Client: My target is a DUF1841 domain-containing protein from Leptospirillum, possibly just one domain of it: MNLFDRENQWRFSSIAQRKKVGPLEGEDQSIAELMDLHPELEPFWALGEGSASPQEVDGGIVNPFVHLMFHLQVQNQIEKEYPPEVKMAFLRLVEQGLSDHDALHAIIGVFADIAFRATRRAQTFDETEYVSSLSRLTVG
The starting nanobody is: EVQLVESGGGLVQAGGSLRLSCAASGSGVRLSFVGWYRQAPGKQRVVVASIFSSGGTIYSNSVKGRFTISRDNAKNTVYLQMNSLKPEDTAVYYCWLDDGLGGFYWGQGTQVTVSS

Folding the sequences together gives this model.
């Protein structure tokens, strides 16, 4: 999957506009609900595809669509149980005391770091490193 | 425009302690999800600890019980208290920030060297 695909970026901008008019269907409705959980990102959706391109700035990447994409990607991995280690890590972190939201963000942090390194190096996503890194997380 | 500055690294003997600080500055900075990664010589960068806006924390299994992450929101600063240090903790430690606005940032790193 290409997280920085221009087509996905336009889809998110379209969803942000359409959710203001009424309910959406299927995955678009799920995306709209996630957008509503992040009201601080609302100004960025109005910027459209021009603001969605990832840019490395001062040792970081600044792109509001990337944050939402990581949420959706990890939620899909848990729902589809693929890789199965993702749901296992999520359930373990929640059982150990994290809220669902914080457990998702712990996993997103691992996913994002590997995804950004792969993109910078023009390499495929290292699933083995991903699942290995997740197995090492524990709630303090 | 957010900048992360790590400090507190240095040389310490095994069994000793260090406290790392990460000061976040910049317009509109938010400490939504903040943590520490480390990169040992010749190895990939790995998660050490993270703290969430809720106050929840996670650790790598290798440091749990020895390291404590904490935050001071008034100073926009995150700390990593490292106790019972071992030579395998030798690494460059990086602060990272997910600001909840689509920004992901890393600092320049601070060297921690643990001698036996």
């Amino acid at each position: 999957m290409n997280l920085f695909d221009r087509e996905n970026q336009w889809r998110f901008s379209s969803i942000a506009q359409r959710k203001k008019v009424g309910p959406l269907e299927g995955e678009d409705q799920s995306i709209a609900e996630l957008m509503d959980l992040h009201p601080e990102l609302e100004p960025f959706w109005a910027l459209g595809e021009g603001s969605a391109s990832p840019q490395e700035v001062d040792g970081g990447i600044v792109n509001p669509f990337v944050h939402l994409m990581f949420h959706l990607q990890v939620q899909n991995q848990i729902e589809k149980e693929y890789p199965p280690e993702v749901k296992m890590a999520f359930l373990r972190l929640v059982e150990q005391g994290l809220s669902d939201h914080d457990a998702l963000h712990a996993i997103i942090g691992v996913f994002a770091d590997i995804a950004f390194r792969a993109t910078r190096r023009a390499q495929t996503f290292d699933e083995t490193e991903y699942v290995s890194s997740l197995s090492r997380l524990t709630v303090g | 425009e957010v900048q992360l500055v790590e400090s507190g690294g240095g040389l310490v003997q095994a069994g000793g302690s260090l406290r790392l600080s990460c000061a976040a500055s910049g317009s509109g900075v938010r400490l939504s999800f903040v943590g520490w990664y480390r990169q040992a010589p010749g190895k990939q960068r790995v998660v050490v600890a993270s703290i969430f806006s809720s106050g929840g924390t996670i650790y790598s299994n290798s440091v749990k019980g020895r390291f404590t992450i904490s935050r001071d929101n008034a100073k926009n600063t995150v700390y990593l208290q490292m106790n019972s240090l071992k030579p395998e903790d030798t690494a460059v430690y990086y602060c990272w920030l997910d600001d909840g606005l689509g920004g992901f940032y890393w600092g320049q790193g601070t060297q921690v060297t643990v001698s036996s």
Numbering runs sequentially along each chain. How does it sit?

Consultant: All structures and outcomes here are computed, not measured. The nanobody's CDR2 lies against target Leu98, Asp102 and Ala106 and pairs with the backbone of the target's C-terminal strand. CDR3 reaches target Glu40, Ile61, Asn63 and Phe70, while framework Arg45 forms a salt bridge with target Asp113. This design is our first reference.

Client: What about Ser54Arg with Gly56Tyr, both in CDR2?

Consultant: Ser54 hydrogen-bonds to target Asp102, and Gly56 grazes target Leu98. The pair is predicted to be damaging. No reliable pose emerges, perhaps because there is little room here, though neither mutation can be singled out.

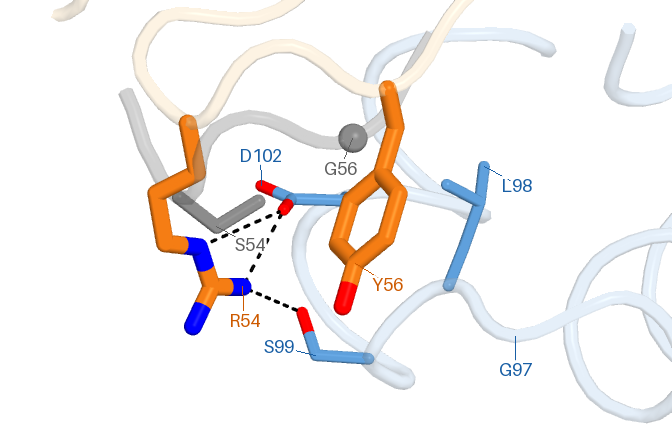
Ser54Arg and Gly56Tyr near target Leu98 and Asp102, with old side chains gray, new ones orange and target residues blue. These views use one predicted model apiece and draw its polar contacts as dashes; some don't hold up in repeat predictions, and the text doesn't count them.

Client: And Gly100Asp with Gly102Arg, in CDR3?

Consultant: Gly100 brushes target His38, Glu40, Leu41 and His67; Gly102 makes a backbone hydrogen bond with target Asn63. The mutations are predicted to be tolerated, without gain, so the reference stays. Arg102 keeps that bond. Asp100 sits near the like-charged target Glu40, a cost possibly offset by new contacts, such as binder Asp98 bonding to target His67.

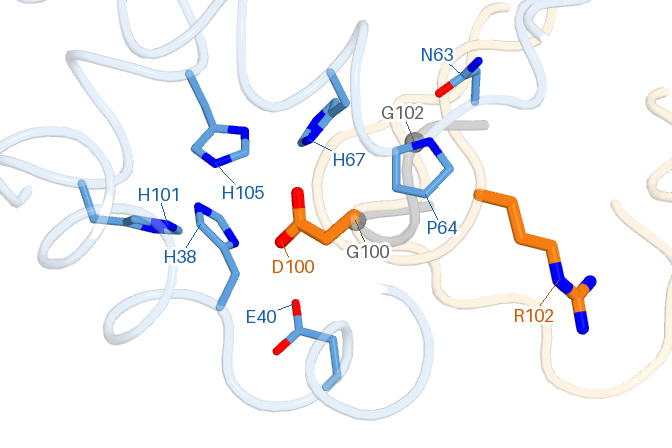
Gly100Asp and Gly102Arg near target Glu40, Asn63 and His67.

Client: Suppose we combine Gly56Ser and Leu101Arg?

Consultant: Gly56 skims target Leu98, and Leu101 in CDR3 rests on target Glu40 and Leu41. Computed binding goes up, making this the reference. Ser56 lightly touches target Leu98 and Asp102, and Arg101 lies against target Phe44. Arginine may suit an aromatic patch with acidic neighbours, but either mutation could be responsible.

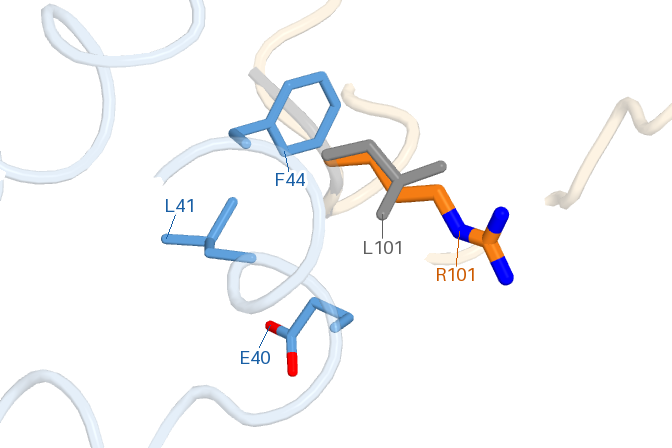
Leu101Arg beside target Glu40, Leu41 and Phe44.

Client: What does Gly102Ser do?

Consultant: In this reference, Gly102 only grazes target Val62, Asn63 and His67. Serine is predicted to be tolerated, with no improvement, and is not kept. It contacts target Phe44 and bonds to the Asn63 backbone, which apparently adds little.

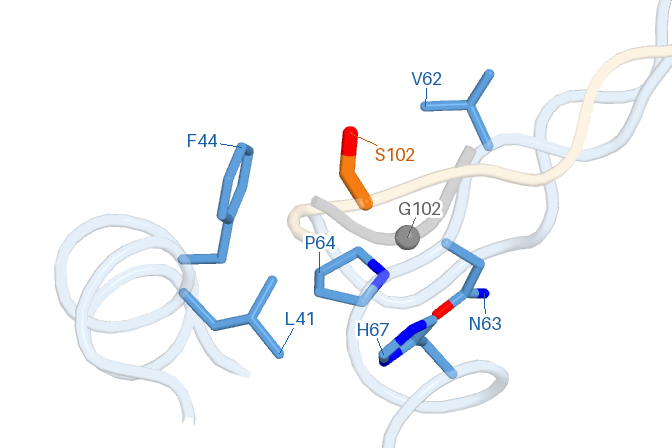
Gly102Ser near target Phe44, Val62 and Asn63.

Client: How about Tyr59Arg with Asp98Tyr?

Consultant: Tyr59 in CDR2 pairs with the backbone of target Thr138 and packs against Gly140. Asp98 in CDR3 brushes target His67 and His105. Computed binding goes down sharply. Without a trustworthy pose, there are no contacts to show which mutation is at fault.

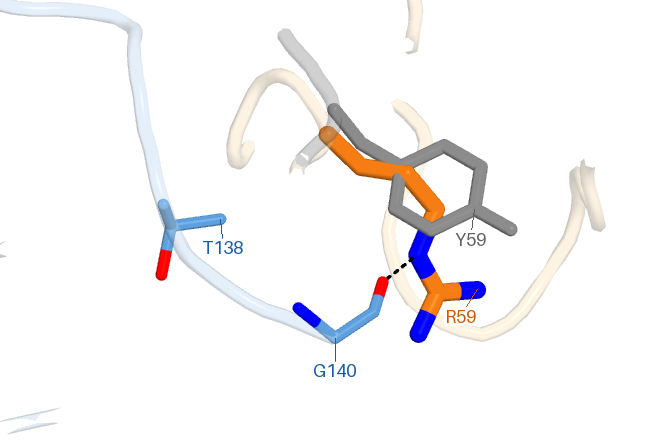
Tyr59Arg beside target Thr138 and Gly140.

Client: And Ser56Thr alone?

Consultant: Ser56 makes only light contact with target Leu98 and Asp102. The mutation is predicted to be severely damaging. The design has no dependable pose. Since glycine and serine both fit, threonine's branching may crowd the site or strain the loop.

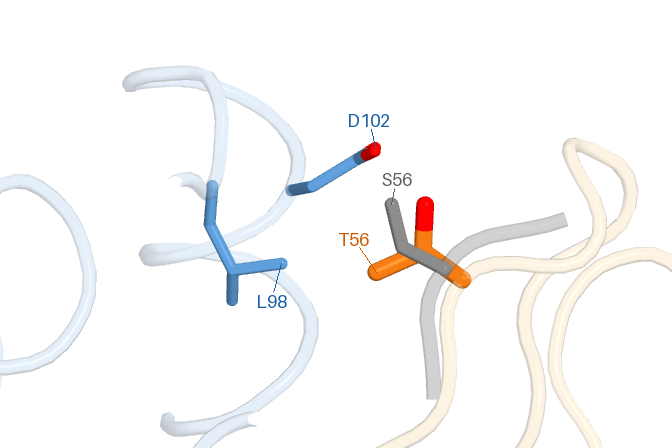
Ser56Thr near target Leu98 and Asp102.

Client: What happens with Tyr59Phe and Tyr105Gly?

Consultant: Tyr59 lies along target Thr138 and Gly140, while Tyr105 in CDR3 has no steady partner in this reference. Computed binding goes down. Phe59 keeps tyrosine's contacts and Gly105 grazes target Gly60, so the contacts don't explain the loss. Glycine may loosen the loop.

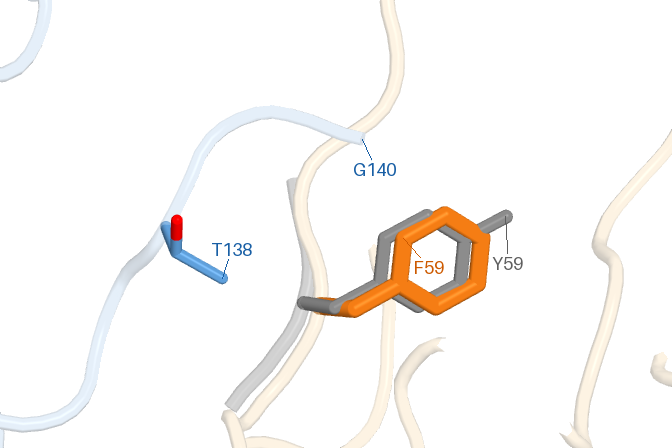
Tyr59Phe beside target Thr138 and Gly140.

Client: How do Phe33Gln and Gly102Leu fare together?

Consultant: Phe33 in CDR1 leans on target His105, and Gly102 skims target Val62, Asn63 and His67. This design is predicted to be strongly advantageous and becomes the reference. Gln33 hydrogen-bonds to the backbone of target His105. Leu102 packs against target Phe44 and Val62 and bonds to the Asn63 backbone. Both the polar contact and the hydrophobic cover could help, and their shares are unknown.

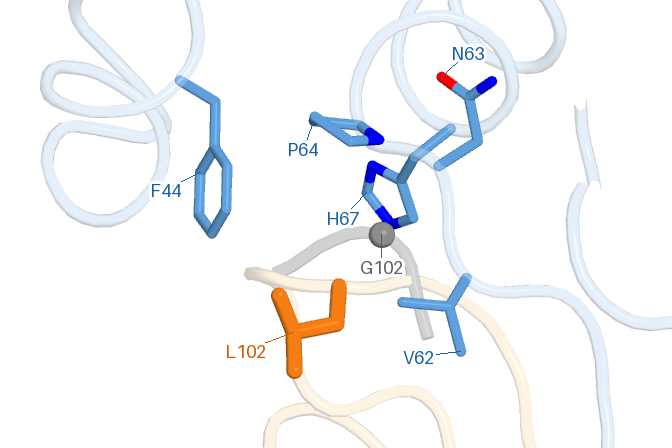
Gly102Leu among target Phe44, Val62 and Asn63.

Client: What about Phe52Tyr with Asp98Tyr?

Consultant: Phe52 in CDR2 packs against target Leu98, Asp102 and Ala106. Binder Asp98 now hydrogen-bonds to target His67 and His105. Computed binding goes down steeply, and no credible pose remains. Both designs carrying Asp98Tyr lose their pose, suggesting that a bulky ring cannot replace this small acid, though it never appears alone.

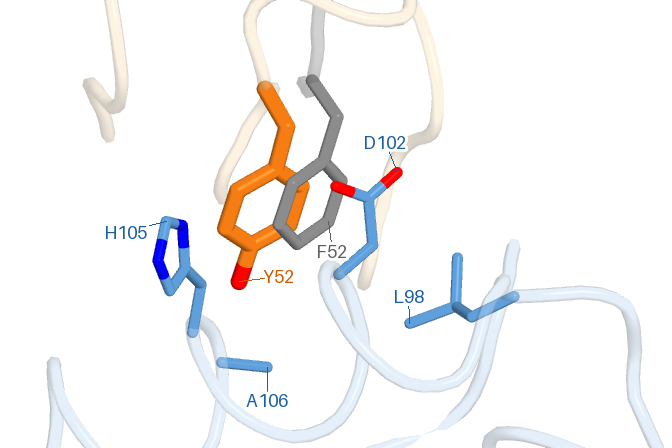
Phe52Tyr near target Leu98, Asp102, His105 and Ala106.

Client: And Ser54Phe with Gly103Ser?

Consultant: Ser54 bonds to target Asp102, and Gly103 in CDR3 brushes target Ile61. The pair is predicted to be highly damaging. Its placement is too uncertain to read contacts from. As with arginine earlier, a large residue replaces serine's hydroxyl at 54, but losing the flexible Gly103 could also matter.

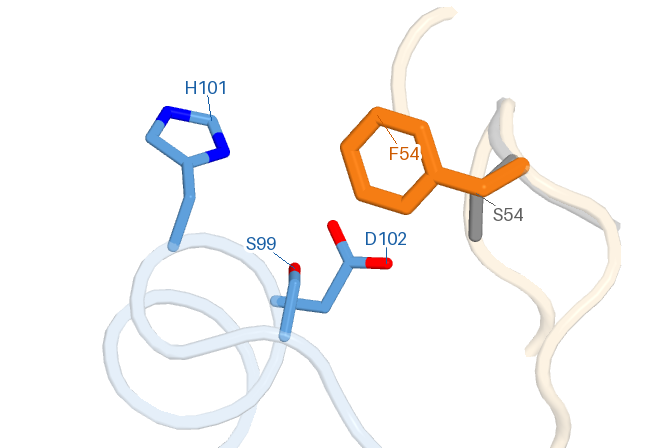
Ser54Phe, laid onto the earlier design's pose, near target Ser99, His101 and Asp102.

Client: What does Gly100Gln do?

Consultant: Gly100 lightly touches target His38, Glu40 and His67. Computed binding goes up, and this becomes the reference. Gln100 packs against target His105, while binder Gln33 loses its bond to that residue. A neutral side chain probably fills available space without the repulsion that aspartate risks near target Glu40.

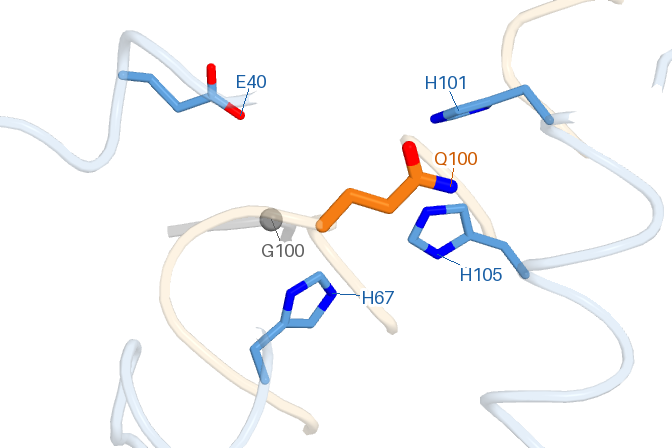
Gly100Gln near target Glu40, His67, His101 and His105.

Client: And Gln33Lys?

Consultant: Gln33 now just grazes target His105 and Ala106. Lysine is predicted to be very damaging. No convincing pose is found. Phenylalanine and glutamine both fit here, so the trouble may be a positive charge in a sheltered spot.

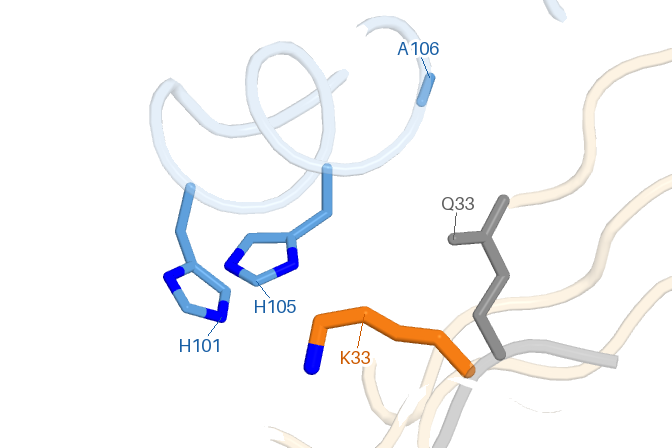
Gln33Lys near target His101, His105 and Ala106.

Client: Suppose we pair Arg30Tyr with Phe104Gly?

Consultant: Arg30 in CDR1 skims target Glu40. Phe104 in CDR3 sits among target His67, Phe70, Ile108, Ala112 and Phe116, and pairs with the Ile61 backbone. Computed binding goes down a long way. The pose shifts, Tyr30 brushes target Asp58, and Gly104 holds no steady contact. Emptying that largely hydrophobic pocket is the likelier cause.

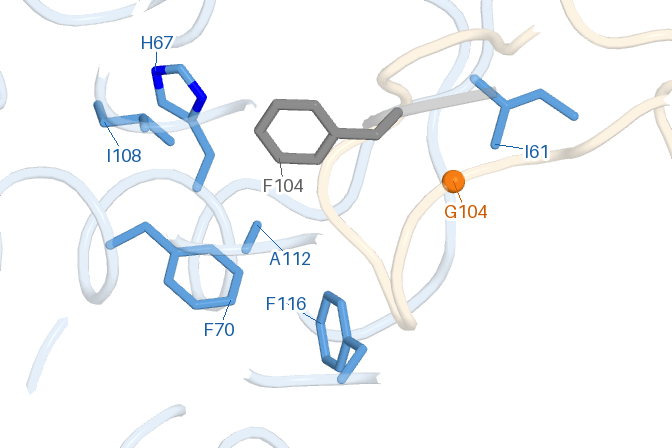
Phe104Gly among target Ile61, His67, Phe70, Ile108, Ala112 and Phe116.

Client: What about Tyr59Asp?

Consultant: Tyr59 pairs with target Thr138 and covers Gly140. Aspartate is predicted to be damaging. It keeps the backbone pairing and adds a bond to Thr138, but the Gly140 packing goes, as does binder Ile58's contact with target Val139. The ring probably helps seat this strand, and a charge may be unwelcome.

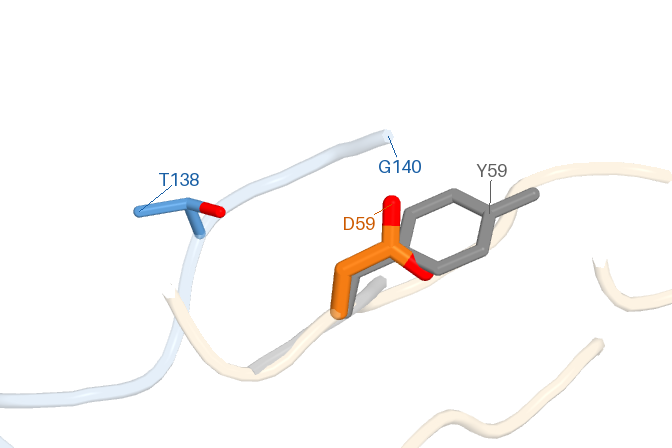
Tyr59Asp beside target Thr138 and Gly140.

Client: And Leu102Val with Tyr105Phe?

Consultant: Leu102 rests on target Phe44 and bonds to the Asn63 backbone; Tyr105 now packs against target Val62. Computed binding is about unchanged, so the reference stands. Val102 keeps the bond and trades Phe44 for Val62, which Phe105 also touches. Neither the Phe44 contact nor the tyrosine hydroxyl seems essential.

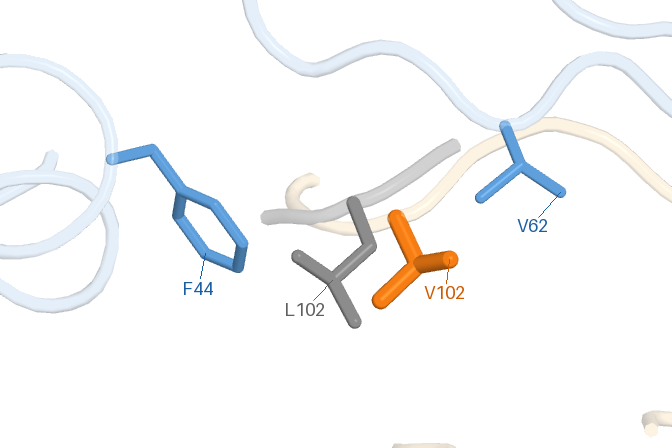
Leu102Val near target Phe44 and Val62.

Client: What does Phe104Gly do by itself?

Consultant: Phe104 pairs with target Ile61 and fills the pocket lined by target Phe70 and Phe116. The mutation is predicted to be severely damaging. Gly104 has no lasting contact, and binder Tyr37 loses its hold on target Gly109 and Asp113. This mutation alone is enough for a large loss, so the ring probably anchors the surrounding interface.

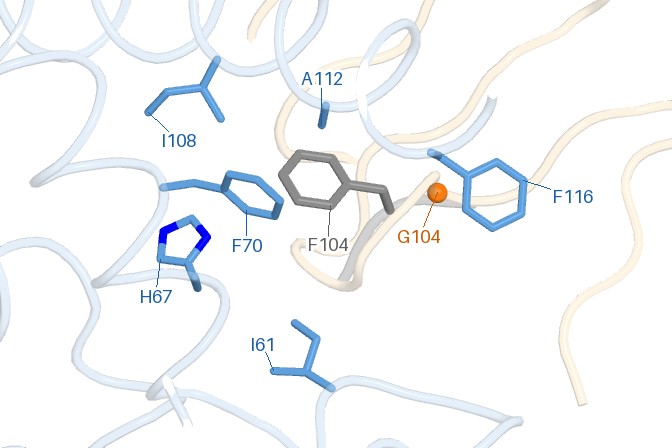
Phe104Gly in the pocket of target Ile61, His67, Phe70, Ile108, Ala112 and Phe116.

Client: Which design comes out best overall?

Consultant: The one carrying Phe33Gln, Gly56Ser, Gly100Gln, Leu101Arg and Gly102Leu. Its computed binding is far above the start's, and its modelled interface is moderately confident.
Its sequence is: EVQLVESGGGLVQAGGSLRLSCAASGSGVRLSQVGWYRQAPGKQRVVVASIFSSGSTIYSNSVKGRFTISRDNAKNTVYLQMNSLKPEDTAVYYCWLDDQRLGFYWGQGTQVTVSS

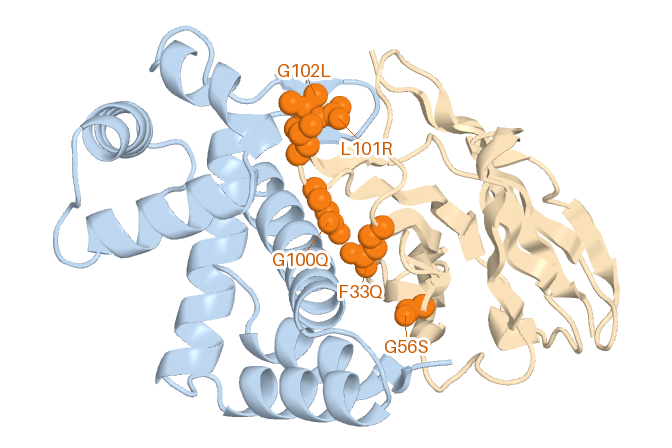
The whole final complex, with the target pale blue, the binder pale orange and side chains that differ from the start as orange spheres.

Client: So what does this target want from a binder?

Consultant: The predictions favor an aromatic anchor at binder position 104, in the pocket around target Phe70 and Phe116. They favor backbone pairing with target Ile61, Asn63 and the C-terminal strand, with tyrosine at binder 59. Binder Tyr37 and Arg45 against target Asp113, and Phe52 against target Ala106, persist from the start, though their individual worth is untested.

On the binder, they also favor a small residue at 56 and neutral glutamine at 100. Ser54 and Asp98 look worth keeping for their hydrogen bonds, and Gln33, Arg101 and leucine or valine at 102 suit the site, though that evidence comes from paired mutations. Avoid glycine at 104, lysine at 33, threonine at 56 and aspartate at 59, and be wary of bulky residues at 54, 56 and 98.